The target is a HypC/HybG/HupF family hydrogenase formation chaperone from Bacteroidota.

Target sequence: MCLSLPARVLKVEGDMAEVSVGGAVFRAGIQMVEDLRPGDYILLHAGFAIAKMKEDEALETLRLLNEIEASGSGTGKAGPGDDTGGRA

Starting minibinder: PSADQRRRLRRVLRVAREEEAKLRGEDRAMMRTLGDSLRRLIRAGEATMANVERVWRELQAEHPGADQEDAEAPYLLALHVLQ

A model of the two together, with the target as the first chain:
């Protein structure tokens, strides 16, 4: 089962966006959402932005995930990279 | 599926079509089959979790030589929309 992670949009180029998860940069397809802009928060799943998130919800989720990761095993991300590759 | 779910599934079809155009050979054929199957389920009002999972299993069996990771993303997107 693929995991979903909150991410912040850094920039949008065509059908792709660069997004940040804990400071690491990934590329995500944006066809599943509309009107995505830099600074928006999204839920990243299978290499795509699958929903927009409210900032407070995203930051709280990231805070909780960072606490879990710092105290134990974190969640993995689907095959991320600098490139537009396989989208998870 | 609800009207909103059907709308979102059509976006998954667009993703599958766009990804298919980047592929070749058996990888492209597998993606095309996934898109065709999802389209048929959506049009018939039969796009349920169980039916999409069945399509995926059949697709994997029909295309053993394909890099199934390419088709897995649209499949997972469809499941997400339907859950």
């Amino acid at each position: 089962m693929c995991l979903s992670l909150p991410a912040r949009v850094l920039k949008v180029e065509g059908d792709m966006a660069e997004v940040s998860v804990g400071g690491a940069v990934f590329r995500a397809g944006i066809q599943m959402v509309e009107d995505l802009r830099p600074g928006d928060y999204i839920l990243l799943h299978a290499g795509f932005a699958i929903a927009k998130m409210k900032e407070d919800e995203a930051l709280e989720t990231l805070r909780l995930l960072n606490e879990i990761e710092a105290s134990g095993s974190g969640t993995g991300k689907a095959g991320p990279g600098d490139d537009t590759g396989g989208r998870a | 599926p609800s009207a909103d779910q059907r709308r979102r599934l059509r976006r998954v079809l667009r993703v599958a079509r766009e990804e298919e155009a980047k592929l070749r050979g058996e990888d492209r054929a597998m993606m095309r089959t996934l898109g065709d199957s999802l389209r048929r389920l959506i049009r018939a009002g039969e796009a349920t979790m169980a039916n999409v999972e069945r399509v995926w299993r059949e697709l994997q069996a029909e295309h053993p030589g394909a890099d199934q990771e390419d088709a897995e993303a649209p499949y997972l997107l469809a499941l997400h929309v339907l859950q």

All structures and binding changes here come from a computational model, and none is measured.

## Mutant 1: positions 12 and 74

Problem: What does Val12→Ile/Pro74→Phe, in the binder's first and fourth helices, do to the starting design?

Solution: The modelled interface deteriorates. Val12 originally rests against target Met32, while Pro74 has no stable partner. With both enlarged, the binder cannot be placed reliably, so the starting design remains the incumbent, our best so far.

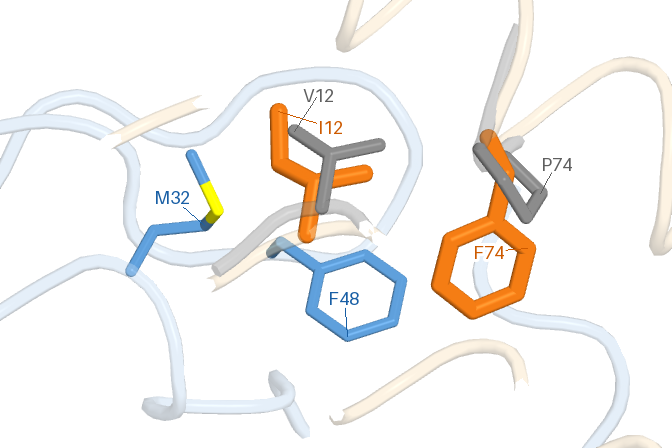
Val12→Ile/Pro74→Phe overlaid on the earlier pose near Met32 and Phe48, with old side chains gray, new ones orange and target residues blue. Each close-up shows one of several predicted models, with close polar atoms joined by dashes; the text counts only contacts that most of the models share.

## Mutant 2: positions 53 and 74

Problem: What if the pair is Glu53→Arg/Pro74→Phe, with a charge reversal in helix 3?

Solution: Again the modelled interface deteriorates. Neither original residue consistently touches the target, and the mutant has no dependable pose, leaving the cause unclear.

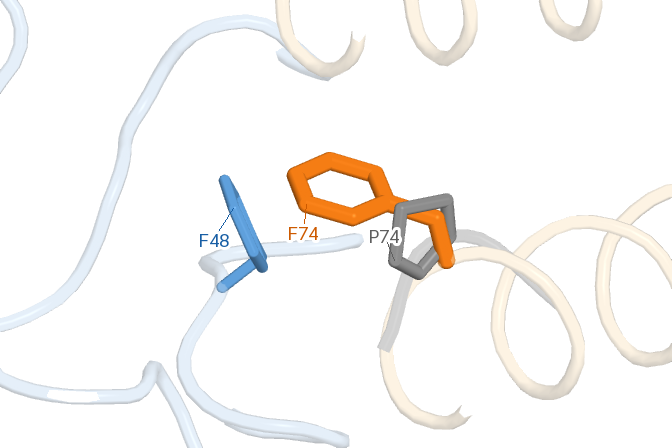
Pro74→Phe overlaid on the earlier pose, beside target Phe48.

## Mutant 3: positions 19 and 22

Problem: How does helix 1 take Glu19→Lys/Lys22→Gly?

Solution: The modelled interface deteriorates, and the incumbent stays. Neither position had a steady contact to lose. Glycine may loosen the helix, but the placement is too uncertain to tell.

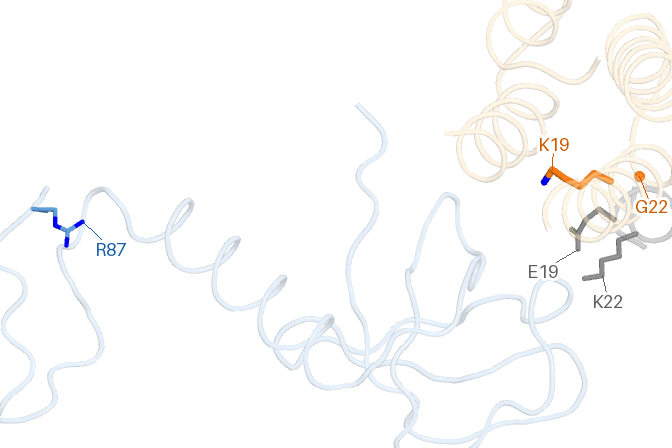
Glu19→Lys/Lys22→Gly, shown with target Arg87.

## Mutant 4: positions 27 and 70

Problem: What follows from Asp27→Asn/Asp70→Leu, which removes negative charges from helices 2 and 4?

Solution: The result is a poorer modelled interface. Neither aspartate regularly meets the target and no clear pose emerges, so contacts offer no explanation.

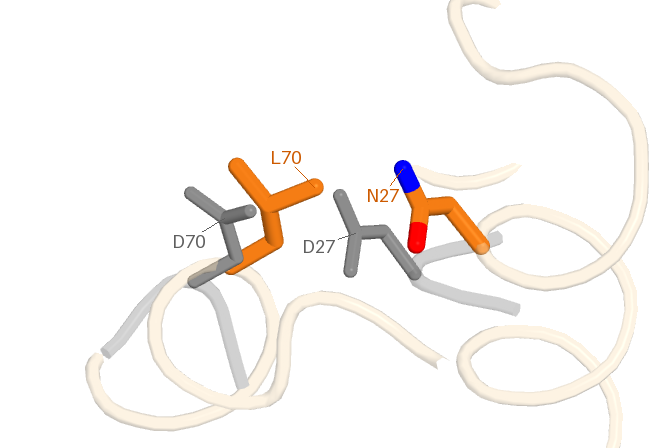
Asp27→Asn/Asp70→Leu, with no target residue near enough to draw.

## Mutant 5: positions 57 and 77

Problem: What happens when Arg57→Ala/Leu77→Ala shortens side chains in helices 3 and 4?

Solution: The modelled interface improves greatly, and this mutant becomes the incumbent. Leu77 lay against target Phe48, whereas Ala77 nestles against target Met32 and Ile50 in a shifted pose. Binder Arg7 gains a salt bridge to Glu34, Val15 reaches Met32, and Glu19 meets Phe48.

Binder Arg8 gives up its hydrogen bond to the Ile50 backbone and Leu76 leaves Cys2, but Glu18 escapes the like charge of target Asp15. Position 57 has no steady contact either way, so the smaller residue at 77 plausibly lets the binder reseat, though neither mutation is tested alone.

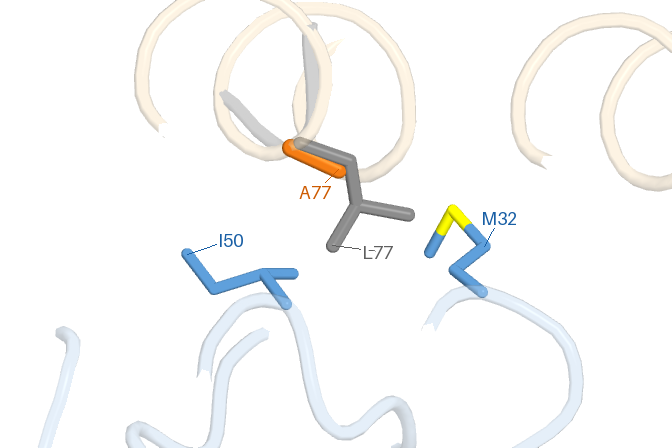
Leu77→Ala beside target Met32 and Ile50, with the old binder overlaid on the new pose.

## Mutant 6: positions 19 and 77

Problem: How does the new incumbent respond to Glu19→Ile/Ala77→Glu?

Solution: Its modelled interface deteriorates sharply, with no reliable pose. Glu19 had leaned on target Phe48, and Ala77 on Met32 and Ile50. Burying a charge against those last two nonpolar side chains is probably costly.

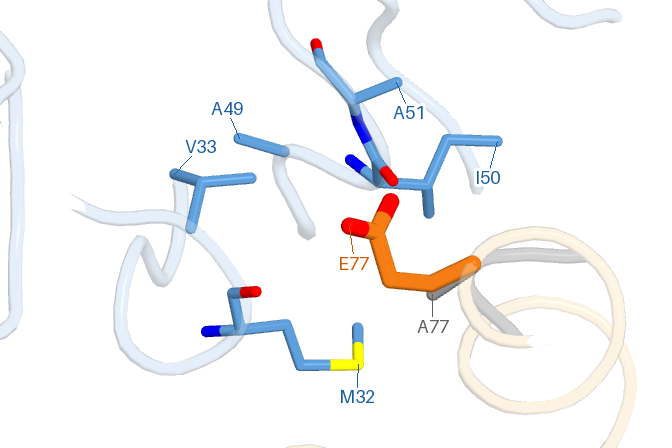
Ala77→Glu overlaid on the earlier pose, among target Met32, Val33, Ala49, Ile50 and Ala51.

## Mutant 7: positions 19 and 77

Problem: What about Glu19→Lys/Ala77→Val at the same sites?

Solution: The modelled interface deteriorates. Val77 keeps alanine's partners, target Met32 and Ile50, but Lys19 only grazes Phe48, and binder Glu72 slips off target His45. Branched valine may crowd a snug site, although the lysine could also be responsible.

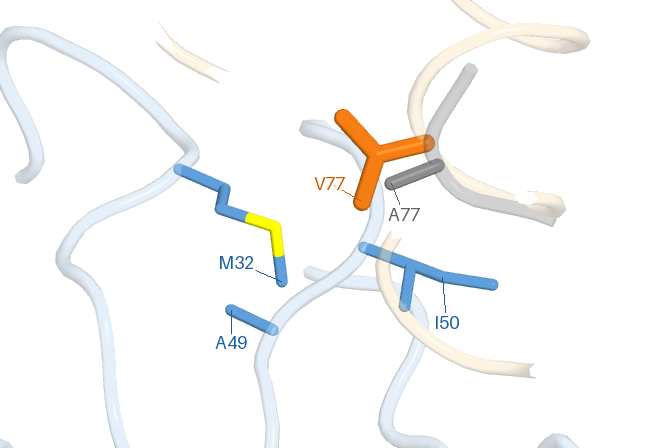
Ala77→Val next to target Met32, Ala49 and Ile50.

## Mutant 8: positions 74 and 77

Problem: Where does Pro74→Leu/Ala77→Glu take helix 4?

Solution: The modelled interface deteriorates severely. The pose changes: Leu74 lies on target Phe48, where proline had brushed Met32. Glu77 leaves Ile50 for Gly29, Gln31 and Phe48, and hydrogen bonds to the target backbone at Ile30, Gln31 and Met32. These bonds apparently cannot compensate for losing alanine's fit.

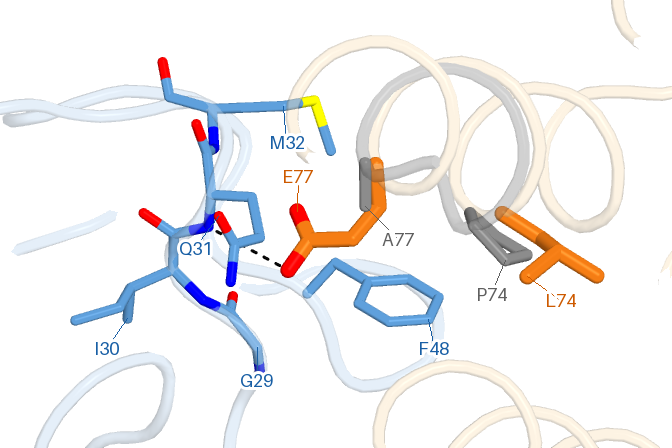
Pro74→Leu/Ala77→Glu with target Gly29, Ile30, Gln31, Met32 and Phe48, the old binder overlaid on the new pose.

## Mutant 9: positions 12 and 74

Problem: What does Val12→Ile/Pro74→Phe do now that the binder carries Ala57 and Ala77?

Solution: This time the modelled interface improves, and both mutations are kept. Ile12 holds valine's contact with target Met32, while Phe74 presses on Met32 and Phe48, surface that proline hardly used. The same pair hurt in mutant 1, which suggests that its value depends on the shifted pose.

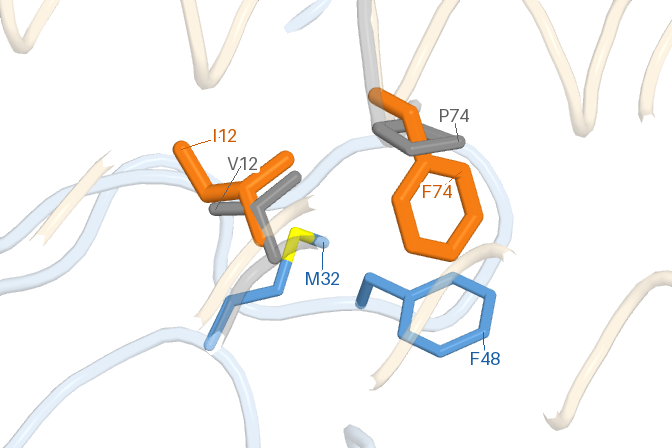
Val12→Ile/Pro74→Phe against target Met32 and Phe48.

## Mutant 10: positions 19 and 73

Problem: What is the effect of Glu19→Ala/Ala73→Ser?

Solution: The modelled interface is essentially unchanged, so the incumbent stands. Ser73 retains alanine's contact with target Phe48 and hydrogen bonds to the backbone and side chain of His45, while binder Glu18 bonds to Gln31. However, Ala19 no longer reaches Phe48 and Ala77 leaves Met32. Gains and losses may cancel.

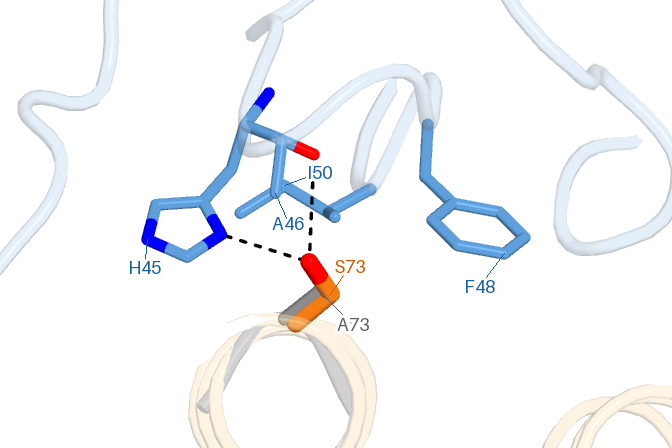
Ala73→Ser among target His45, Ala46, Phe48 and Ile50.

## Mutant 11: positions 19 and 73

Problem: And if the pair is Glu19→Val/Ala73→Asp?

Solution: The modelled interface deteriorates badly. Both original residues touch target Phe48, and the mutant finds no convincing pose. Position 73 accommodates alanine or serine, so a larger, charged group beside that ring is a likely culprit, though Val19 may contribute.

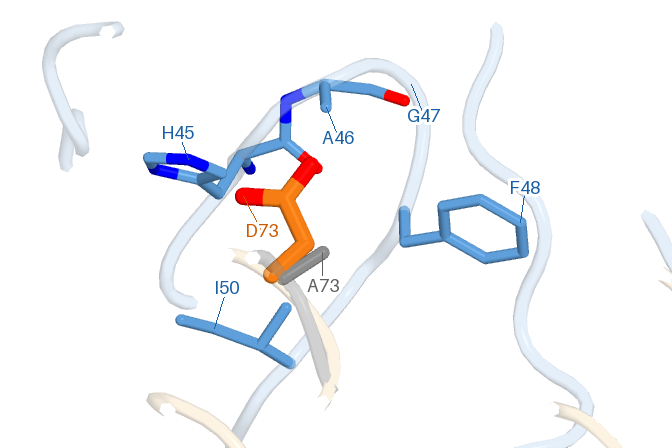
Ala73→Asp overlaid on the earlier pose, near target His45, Ala46, Gly47, Phe48 and Ile50.

## Mutant 12: positions 70 and 80

Problem: What comes of Asp70→Leu/His80→Leu in helix 4?

Solution: The modelled interface improves, giving a new incumbent. Asp70 merely skimmed target Ala46 and Phe48, but Leu70 settles on Phe48. Leu80 trades histidine's contact with target Leu43 for Ile50 and keeps Ala51, while binder Ala77 loses Met32. Leucines probably suit these greasy strand residues better than polar groups do.

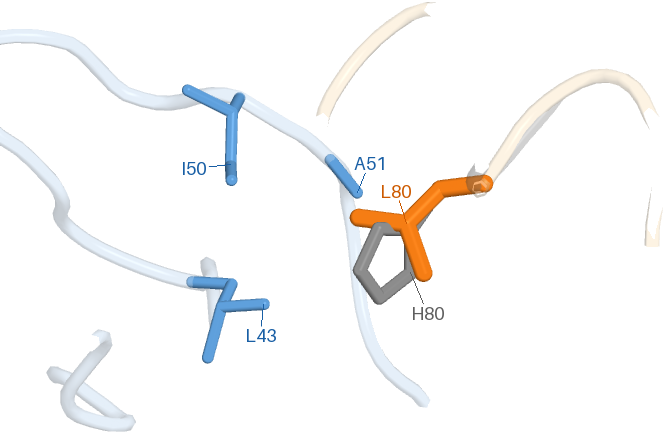
His80→Leu beside target Leu43, Ile50 and Ala51.

## Mutant 13: positions 74 and 80

Problem: What if Phe74→Pro/Leu80→His restores two starting residues?

Solution: The modelled interface deteriorates. Pro74 scarcely reaches target Met32, which phenylalanine covered, and His80 keeps Ala51 but loses Ile50. Binder Leu70 also leaves Phe48. Ala73 and Ala77 regain Phe48 and Met32 respectively, but their small methyl groups seem unable to replace the lost packing.

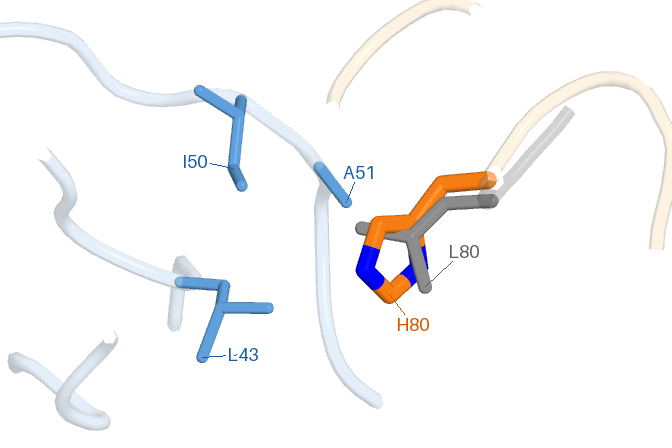
Leu80→His with target Leu43, Ile50 and Ala51.

## Mutant 14: positions 12 and 74

Problem: How does Ile12→Leu/Phe74→Asp fare?

Solution: The modelled interface deteriorates steeply, and no trustworthy pose remains. Both original side chains bear on target Met32. Aspartate presumably puts a charge where nonpolar cover is needed, although Leu12 may share the blame.

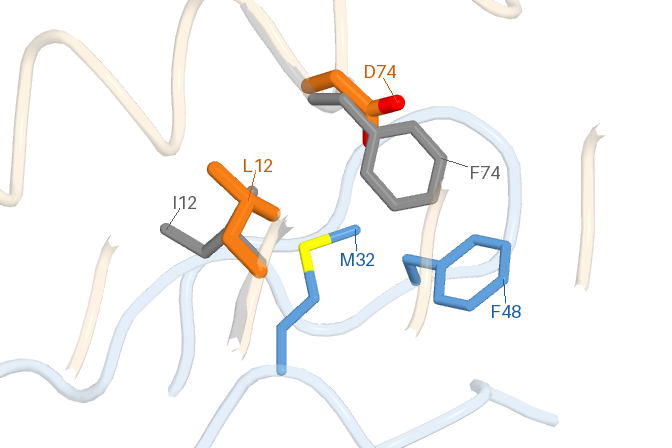
Ile12→Leu/Phe74→Asp overlaid on the earlier pose, by target Met32 and Phe48.

## Mutant 15: positions 11 and 77

Problem: What do the conservative swaps Arg11→Lys/Ala77→Val bring?

Solution: They make the modelled interface deteriorate. Arg11 forms a salt bridge with target Glu34, hydrogen bonds to the Gln31 backbone and lies along Met32, whereas Lys11 just brushes Gln31. Val77 adds Met32 to its Ile50 contact and binder Val15 gains Phe48, without rescuing the design. Lysine keeps the charge but probably lacks the reach and bonding geometry of arginine.

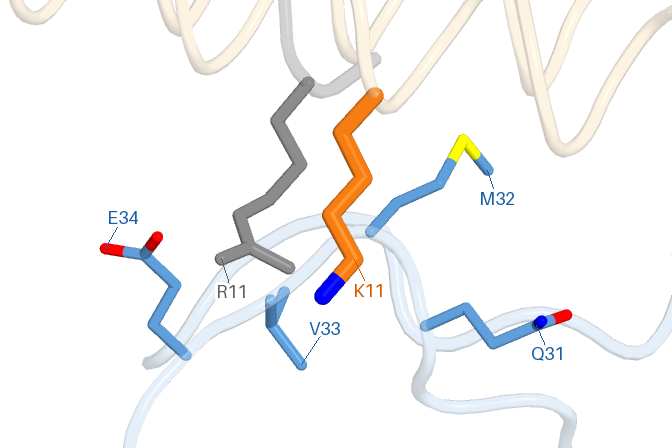
Arg11→Lys near target Gln31, Met32, Val33 and Glu34.

## Mutant 16: positions 76 and 77

Problem: What happens with the neighboring mutations Leu76→Glu/Ala77→Gly?

Solution: The modelled interface deteriorates. Leu76 rested on target His45 and Ile50, while Glu76 hydrogen bonds to Ser4 and His45. Binder Glu72 loses its own bond to His45, and Gly77 keeps little of alanine's contact with Ile50. Uncovering Ile50 likely costs more than the new bonds return, and glycine may also weaken the helix.

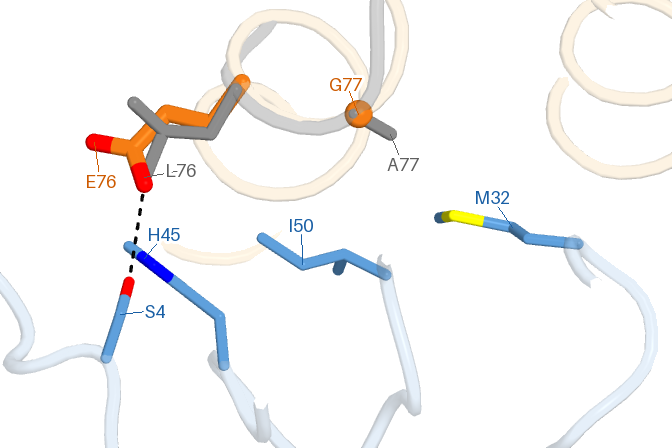
Leu76→Glu/Ala77→Gly with target Ser4, Met32, His45 and Ile50.

## Mutant 17: positions 12 and 74

Problem: How does Ile12→Leu/Phe74→Trp compare with the incumbent?

Solution: The modelled interface deteriorates greatly. Both new residues still touch target Met32, but binder Arg11 and Val15 lose it, and Ala77 loses Ile50. The larger ring or the differently branched leucine may prop the surfaces apart.

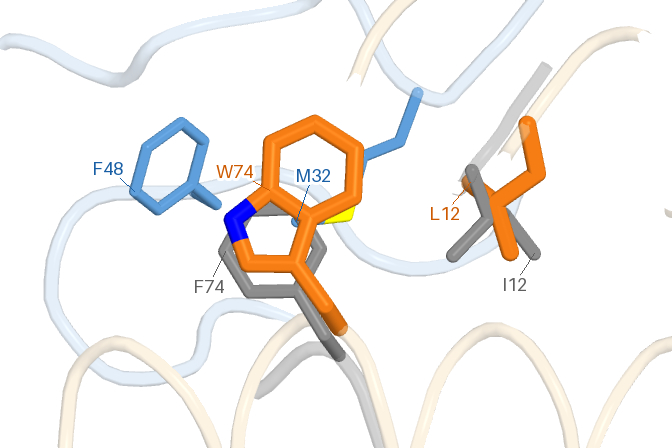
Ile12→Leu/Phe74→Trp beside target Met32 and Phe48.

## The resulting design

The best design is mutant 12, carrying Val12→Ile/Arg57→Ala/Asp70→Leu/Pro74→Phe/Leu77→Ala/His80→Leu. Its modelled interface is confidently predicted and much improved over the start.

Final sequence: PSADQRRRLRRILRVAREEEAKLRGEDRAMMRTLGDSLRRLIRAGEATMANVERVWAELQAEHPGADQELAEAFYLAALLVLQ

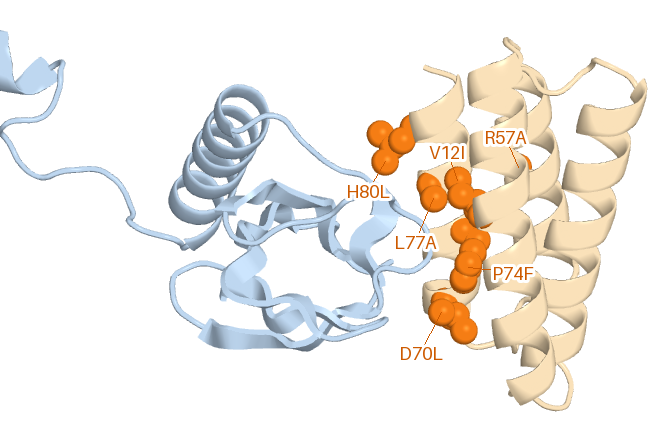
The final complex, with the target pale blue, the binder pale orange and side chains that differ from the start as orange spheres.

## What this target wants

The predictions favor close nonpolar packing from helices 1 and 4 onto target Met32, Phe48 and Ile50. Binder Ile12, Val15 and Phe74 surround Met32, Leu70 and Glu19 meet Phe48, and Leu76, Ala77 and Leu80 cover Ile50. They also favor small residues at 73 and 77, particularly alanine at 77. Around this patch, binder Arg7 and Arg11 pair with target Glu34, and Glu72 hydrogen bonds to His45.

Since mutations come in pairs, individual effects are inferred. Still, the predictions argue against acidic residues at binder positions 73, 74, 76 and 77, lysine at 11, and Leu12 combined with Trp74. New hydrogen bonds appear to be a poor trade whenever they displace well-fitted nonpolar packing.